Researcher: How can a protein grip a surface where exposed aromatic rings, which favour burial, lie beside charged groups that need water or a partner? That is the problem at this site on the tRNA (adenine(22)-N(1))-methyltransferase of Mycoplasma feriruminatoris.

The target: MLSFRLTQVANLINNTTTIADIGTDHAYLPIYLIKNNKAKLVYACDINQKPLKIANNNVKKFGLENQIFTILSDGLEFVKNKEILDIDYVTICGLGSQTILEILKNDHKKIKNYLICSNTSIKNLRLWAIKNNYLIKKEMFIFEDNRYYWLIEINKNKNLIS

The starting 93-residue minibinder: DDDDDLSDEEKRKKVRKLLKKFIKKKKKLKKKYGDLDVDEIDVDDLTDKHVDDISVMVKSVRQYLESDRNDSPEEKAEVLEELIAMAKRYLAQ

Predicted complex (target, then binder):
């Protein structure tokens, strides 16, 4: 049902309220997160209308339209809208790291963490996190079905121990 | 034959051997060489938690390198470089 790489992403999400899934496609990750009590609310975002229409139909099919909100957005542009809540995790999966870096140009203070599963090397994403003084909490290399992915968890939290 | 039942010392030994092999393979794949030396990654200086994380990674990288993929030497070297960089980052913590 959910792919191995997306299951690995979901397994890193615990005790959270609000998620934004960028490039949500058919909303399988958002649906999994809600059904497994890993999130209470998900913004399911895609730049393309066609996959987003399918995502909305899937959300309705599972009766989750009060917990999963489909949003047409160019990456993170929707986050600046005042009605958008603080976001515990932004998930970005199924994209190359250069495309992901373009999305991160609209990084916003509402966003606490990123969970990124990249189809290509994450060296530029690692450098981005370091340049911004963010914590790289987890890195994984995933090889399955003759494909590889890099997973990186970036924490923007200012949990200073005083 | 899964590695799940290995003792902590056996796991460290296997990780050490695989990291050395990967560093040598990276050097062969990319003539333009970075400053990484084989001895820079001392597995004994890693915490047990970091060794566990690296052990999972080296298994996945080995599976990648042993696969039927027809990736270029440069692409394979990039994957090895990323794994080595991760291990070095854990040593700095």
């Amino acid at each position: 049902m959910l792919s191995f790489r997306l299951t690995q992403v979901a397994n890193l999400i615990n005790n959270t309220t609000t998620i934004a899934d960028i490039g949500t496609d058919h909303a399988y990750l958002p649906i999994y997160l809600i059904k497994n009590n890993k999130a209470k609310l998900v913004y399911a975002c895609d730049i393309n209308q066609k996959p987003l229409k399918i995502a909305n139909n899937n959300v309705k099919k599972f009766g989750l339209e009060n917990q999963i909100f489909t949003i047409l957005s160019d990456g993170l542009e929707f986050v600046k809208n005042k009605e958008i809540l603080d976001i515990d995790y932004v998930t970005i999966c199924g994209l190359g790291s250069q495309t992901i870096l373009e999305i991160l140009k609209n990084d916003h203070k509402k966003i606490k963490n990123y969970l990124i599963c990249s189809n290509t090397s994450i060296k530029n994403l690692r450098l981005w996190a370091i340049k911004n003084n963010y914590l790289i909490k987890k890195e994984m290399f995933i090889f399955e079905d003759n494909r590889y992915y890099w997973l990186i968890e970036i924490n923007k939290n200012k949990n200073l121990i005083s | 034959d899964d590695d799940d039942d290995l003792s902590d010392e056996e796991k460290r030994k296997k990780v050490r051997k695989l990291l050395k092999k990967f560093i040598k393979k990276k050097k062969k794949l990319k003539k333009k060489y970075g400053d990484l030396d084989v001895d820079e990654i001392d597995v004994d200086d890693l915490t047990d938690k970091h060794v566990d994380d690296i052990s999972v990674m080296v298994k996945s990288v080995r599976q990648y390198l042993e696969s039927d993929r027809n990736d270029s030497p440069e692409e394979k070297a990039e994957v090895l470089e990323e794994l080595i960089a991760m291990a070095k980052r854990y040593l700095a913590q």

Modeller: Every structure and binding effect here is computed, with no experiment behind it. Initially, binder helices 3 and 4 cover the target's Phe141, Phe143, Tyr148 and Trp150, with salt bridges alongside.

Researcher: In the first round, is aspartate in place of the binder's Ser55 worth keeping?

Modeller: Yes, predicted binding improves. Neither residue makes a lasting target contact from this loop, so the effect seems indirect. Binder Leu83 gains contact with target Phe141 and Trp150, and binder Val56 with target Phe4, though some other packing goes. This becomes the template, the best design so far, on which further mutations are made.

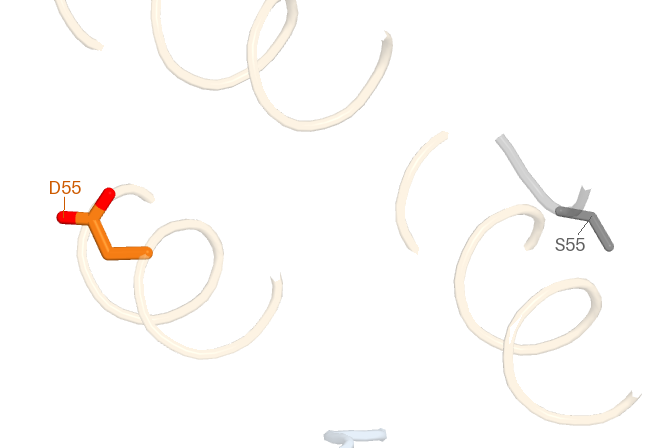
Aspartate in place of Ser55, with the old binder overlaid on the new pose: old side chain gray, new orange, and no target residue (blue elsewhere) near enough to draw. Here and below, any dashes link polar atoms that lie close in one sampled model; a bond that most other predictions lack is treated as absent in the text.

Researcher: Characterise the effect of alanine in place of Val56 with tyrosine in place of Asp71.

Modeller: Strongly unfavourable: no reliable binding arrangement is predicted. Both are loop positions. Valine rests against target Phe4, Gln8 and Met140, while aspartate only grazes target Tyr148. Lost packing or added bulk could be responsible.

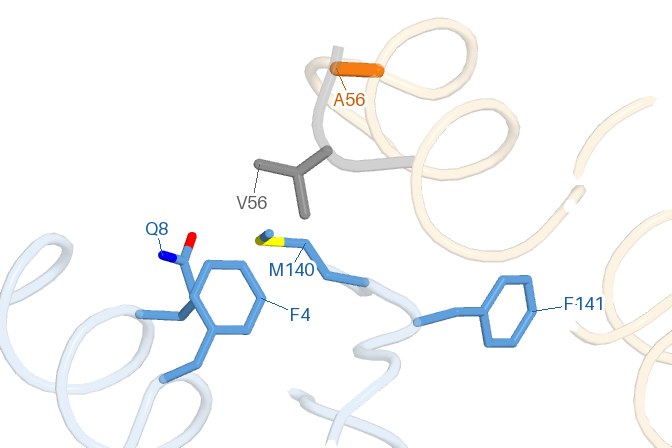
Alanine in place of Val56, with target Phe4, Gln8, Met140 and Phe141.

Researcher: Could lysine in place of Arg69, with glutamine in place of Val79, boost affinity?

Modeller: No, predicted binding falls sharply, and the binder has no convincing placement. The loop arginine lies against target Phe143 and Tyr148 and hydrogen-bonds to the backbone of target Asn146. The valine, in helix 4, covers target Phe141 and Tyr148. Lysine lacks arginine's flat guanidinium group and glutamine brings polarity to the rings; either may hurt.

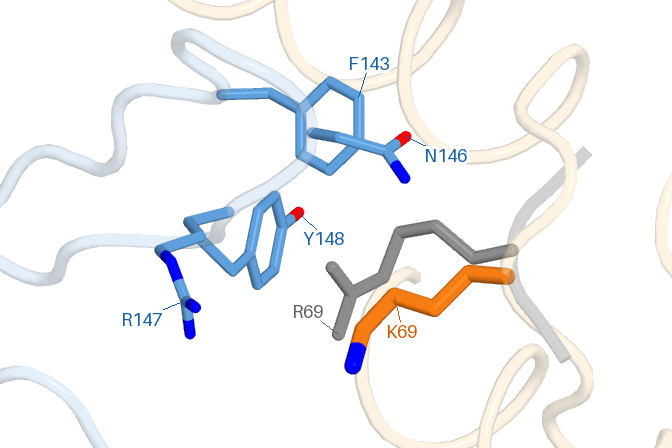
Lysine in place of Arg69, with target Phe143, Asn146 and Tyr148.

Researcher: Would lysine in place of Asp53 be worth adopting?

Modeller: No, modelled binding declines steeply. The loop aspartate forms a salt bridge with target Lys138. In this template the new lysine stays beside that residue, presumably turning attraction into repulsion.

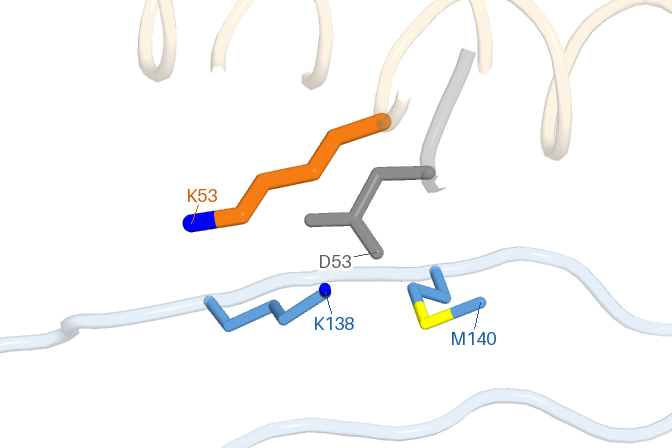
Lysine in place of Asp53, with target Lys138 and Met140.

Researcher: What is the effect of methionine in place of Leu83 plus arginine in place of Met86?

Modeller: Very unfavourable for predicted binding. In helix 4, position 83 still touches target Phe141 and Trp150. The arginine pairs with target Glu139, but approaches the positive target Arg126 and gives up methionine's contacts with target Met140 and Phe141. Binder Ser60 also loses its hydrogen bond to the target backbone. Neither mutation can be blamed alone.

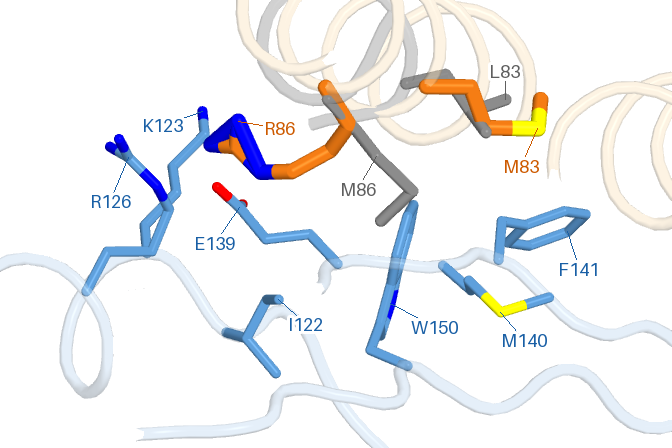
Methionine in place of Leu83 and arginine in place of Met86, with target Arg126, Glu139, Phe141 and Trp150.

Researcher: Could proline in place of Met57 strengthen binding?

Modeller: Yes, it is predicted to. Methionine only brushes target Glu139, Met140 and Phe141, whereas proline settles against that phenylalanine. The binder shifts, bringing its Asp39, Leu46 and Val51 onto target Lys123, Arg126 and Ile136 respectively, while its Val56 leaves target Phe4 and Met140. Proline's rigid ring may shape the loop for this arrangement. This is the new template.

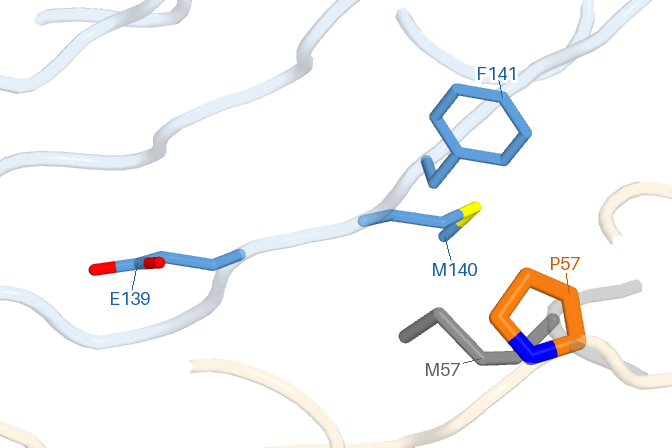
Proline in place of Met57, with target Glu139, Met140 and Phe141.

Researcher: Are serine in place of Glu78 and leucine in place of Glu82 worth keeping?

Modeller: No, computed binding drops greatly. In helix 4, binder Glu82 hydrogen-bonds to target Ser121 and the backbone of target Ile122 and Lys123, and pairs with target Arg126. Leucine retains packing but none of those bonds. That plausibly matters, although the shorter serine also loses most of its contact with target Ser121.

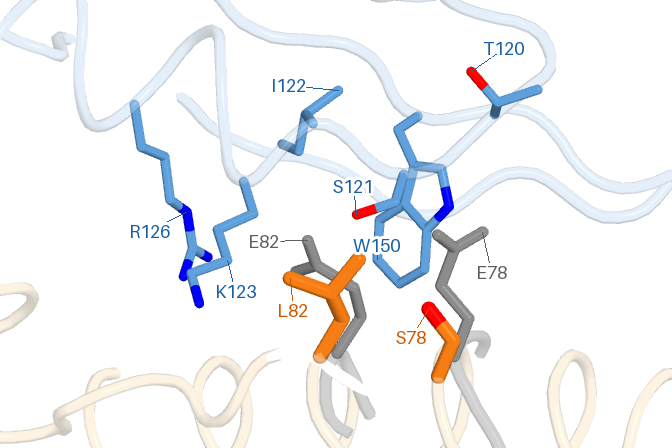
Serine in place of Glu78 and leucine in place of Glu82, with target Ser121, Ile122, Lys123, Arg126 and Trp150.

Researcher: Characterise the round with isoleucine in place of Val51 and aspartate in place of Tyr64.

Modeller: Predicted binding suffers badly, with no dependable complex. The loop valine touches target Ile136, and the helix 3 tyrosine spans target Phe141, Phe143 and Tyr148. Swapping that ring for a small charged group is the likelier cause, though it is not isolated.

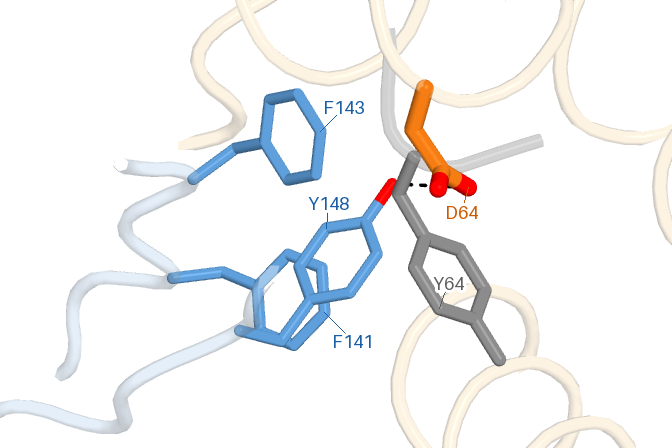
Aspartate in place of Tyr64, with target Phe141, Phe143 and Tyr148.

Researcher: Might arginine in place of Ile54 raise affinity?

Modeller: No, expected binding is far weaker, and the binder's position becomes uncertain. The loop isoleucine leans on target Glu139. Arginine might seem a natural partner for that acid, so the contacts do not explain the result.

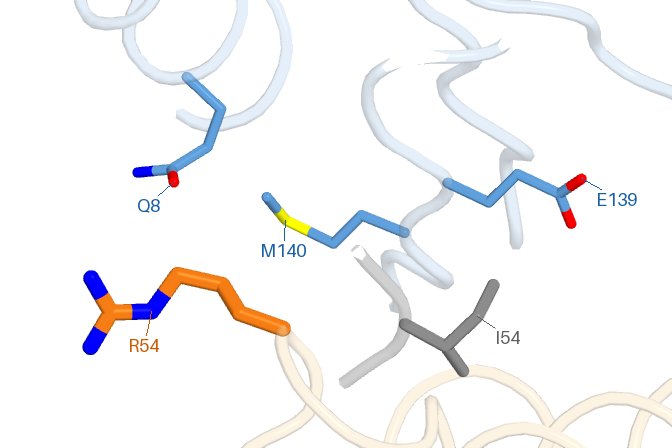
Arginine in place of Ile54, overlaid on the earlier pose, with target Gln8, Glu139 and Met140.

Researcher: Would lysine in place of Asp53, now with aspartate in place of Asn70, be worth keeping?

Modeller: Yes, predicted binding improves. Position 53 gives up its bonds to target Lys137 and Lys138, and loop position 70 has no persistent contact before or after. Binder Lys49 now engages target Ile130, Asn133 and the Ile136 backbone. Unlike before, the new lysine avoids target Lys138, perhaps because of the proline-containing template or the accompanying aspartate. Both mutations join the template.

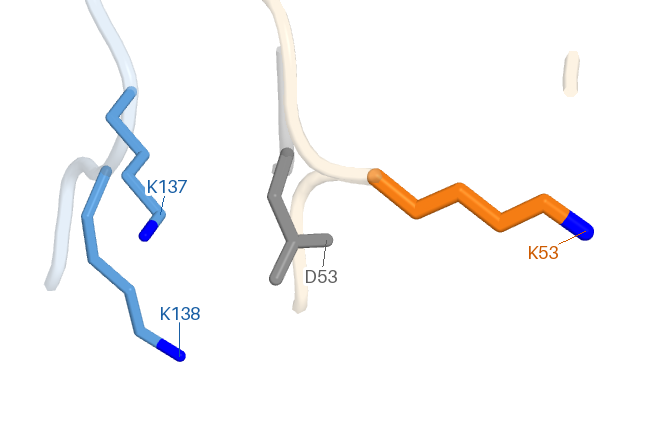
Lysine in place of Asp53, with target Lys137 and Lys138.

Researcher: How does aspartate in place of His50 affect binding?

Modeller: Unfavourably, according to the prediction. The loop histidine touches target Ile136 and hydrogen-bonds to target Glu139. Aspartate instead pairs with target Lys158 and takes over contacts with target Ile130 and the Ile136 backbone from binder Lys49, which also loses target Asn133. The new contacts apparently fail to repay the old.

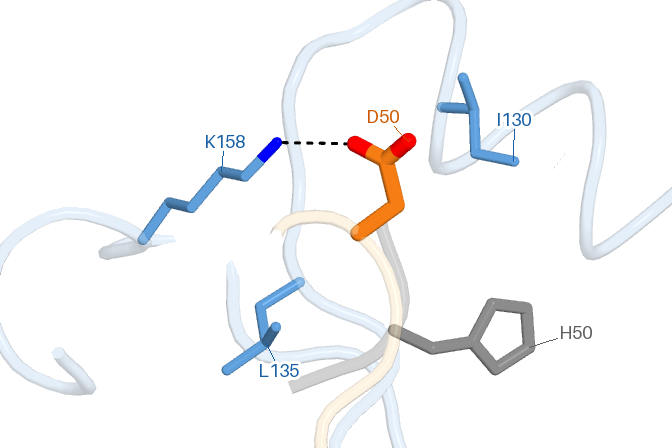
Aspartate in place of His50, old binder overlaid on the new pose, with target Ile130, Leu135 and Lys158.

Researcher: Could glutamate in place of Ser67 tighten binding?

Modeller: No, modelled binding weakens. Both residues touch target Phe143, but in the same loop binder Asp68 loses its hydrogen bond to target Asn146, and binder Arg69 leaves the phenylalanine. The longer, charged side chain may disturb its neighbours.

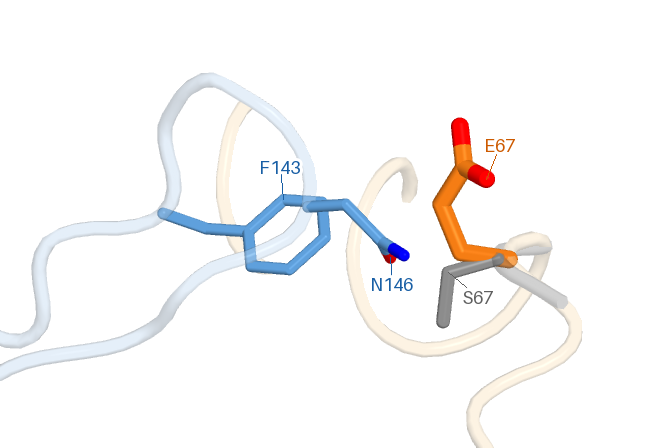
Glutamate in place of Ser67, with target Phe143 and Asn146.

Researcher: Is alanine in place of Glu75 worth adopting?

Modeller: No, predicted binding declines sharply. Alanine cannot make this helix 4 glutamate's hydrogen bond to target Tyr148. The binder shifts and its Lys49 loses contacts too, suggesting that the bond helps position the wider interface.

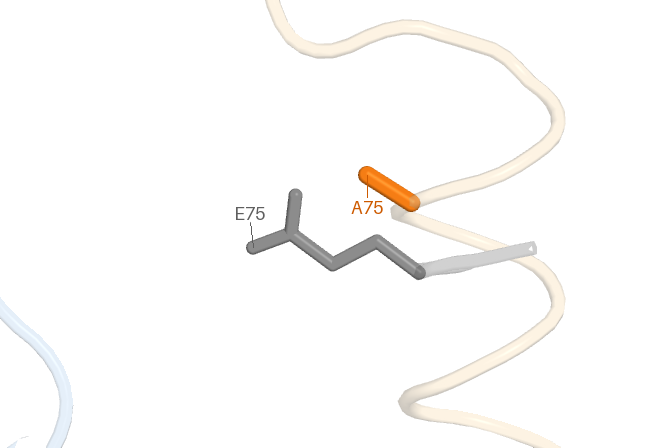
Alanine in place of Glu75, old binder overlaid on the new pose, with no target residue near enough to draw.

Researcher: Characterise proline in place of Gln63.

Modeller: Highly unfavourable: the prediction finds no trustworthy fit. Glutamine rests on target Phe143 from helix 3. Proline lacks the backbone hydrogen needed for helical bonding and probably distorts this segment.

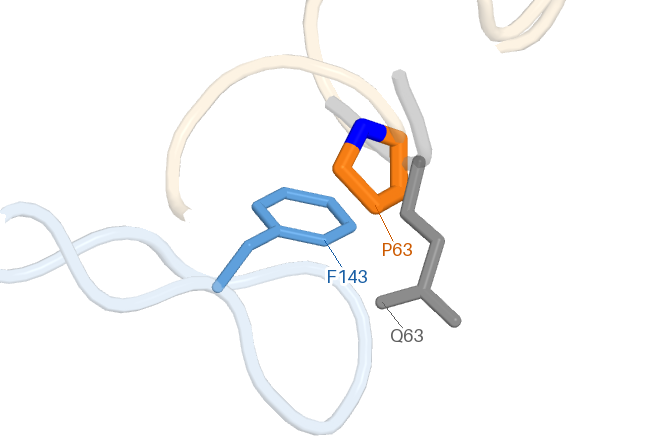
Proline in place of Gln63, overlaid on the earlier pose, with target Phe143.

Researcher: Could alanine in place of Pro57 boost affinity?

Modeller: No, computed binding is much poorer. Proline sits on target Phe141, whereas alanine meets target Ile130 and Asn133 as the binder moves. Binder Asp39 loses its salt bridge to target Lys123, and binder Leu46 leaves target Arg126. Since methionine also fares worse, proline's backbone constraint may matter more than size.

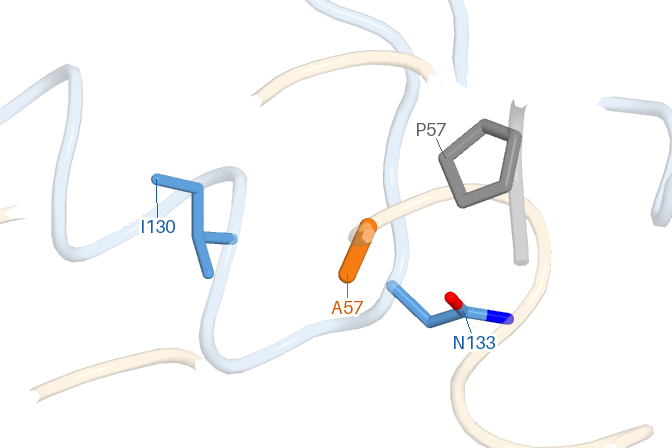
Alanine in place of Pro57, old binder overlaid on the new pose, with target Ile130 and Asn133.

Researcher: Which design is best overall?

Modeller: The template with lysine in place of Asp53, aspartate in place of Ser55, proline in place of Met57 and aspartate in place of Asn70. Its interface is confidently modelled, and its predicted binding is far better than the starting design's.

Its sequence: DDDDDLSDEEKRKKVRKLLKKFIKKKKKLKKKYGDLDVDEIDVDDLTDKHVDKIDVPVKSVRQYLESDRDDSPEEKAEVLEELIAMAKRYLAQ

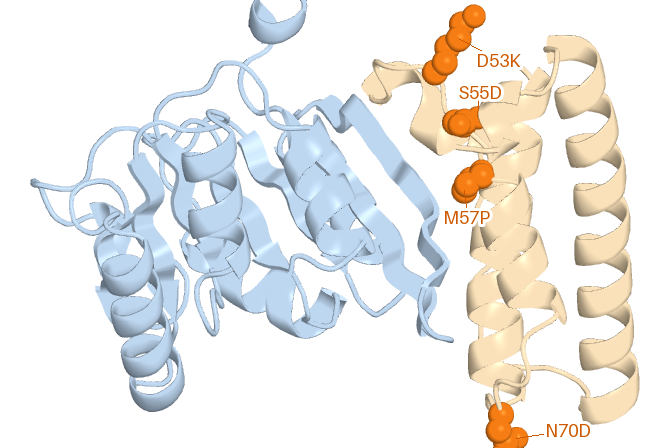
The final complex, target pale blue and binder pale orange, with side chains that differ from the start as orange spheres.

Researcher: What does this target want from a binder?

Modeller: The predictions favour aromatic and nonpolar cover for target Phe141, Phe143, Tyr148 and Trp150, supplied by binder Tyr64, Pro57, Val79 and Leu83, with Arg69 alongside. Around that patch they favour polar partners: binder Glu75 for target Tyr148, binder Glu82 for target Ser121 and Arg126, and binder His50 for target Glu139. Binder residues 49, 51 and 52 add backbone hydrogen bonds along the target strand at Ile136 and Lys137.

They disfavour polar replacements over the rings, proline within helix 3, glutamate at binder position 67 and a positive charge held against target Lys138, although the evidence over the rings comes from paired mutations. Every retained mutation lies in a loop, and only the proline steadily touches the target, so the predictions favour preserving the helical contacts while adjusting the loops around them.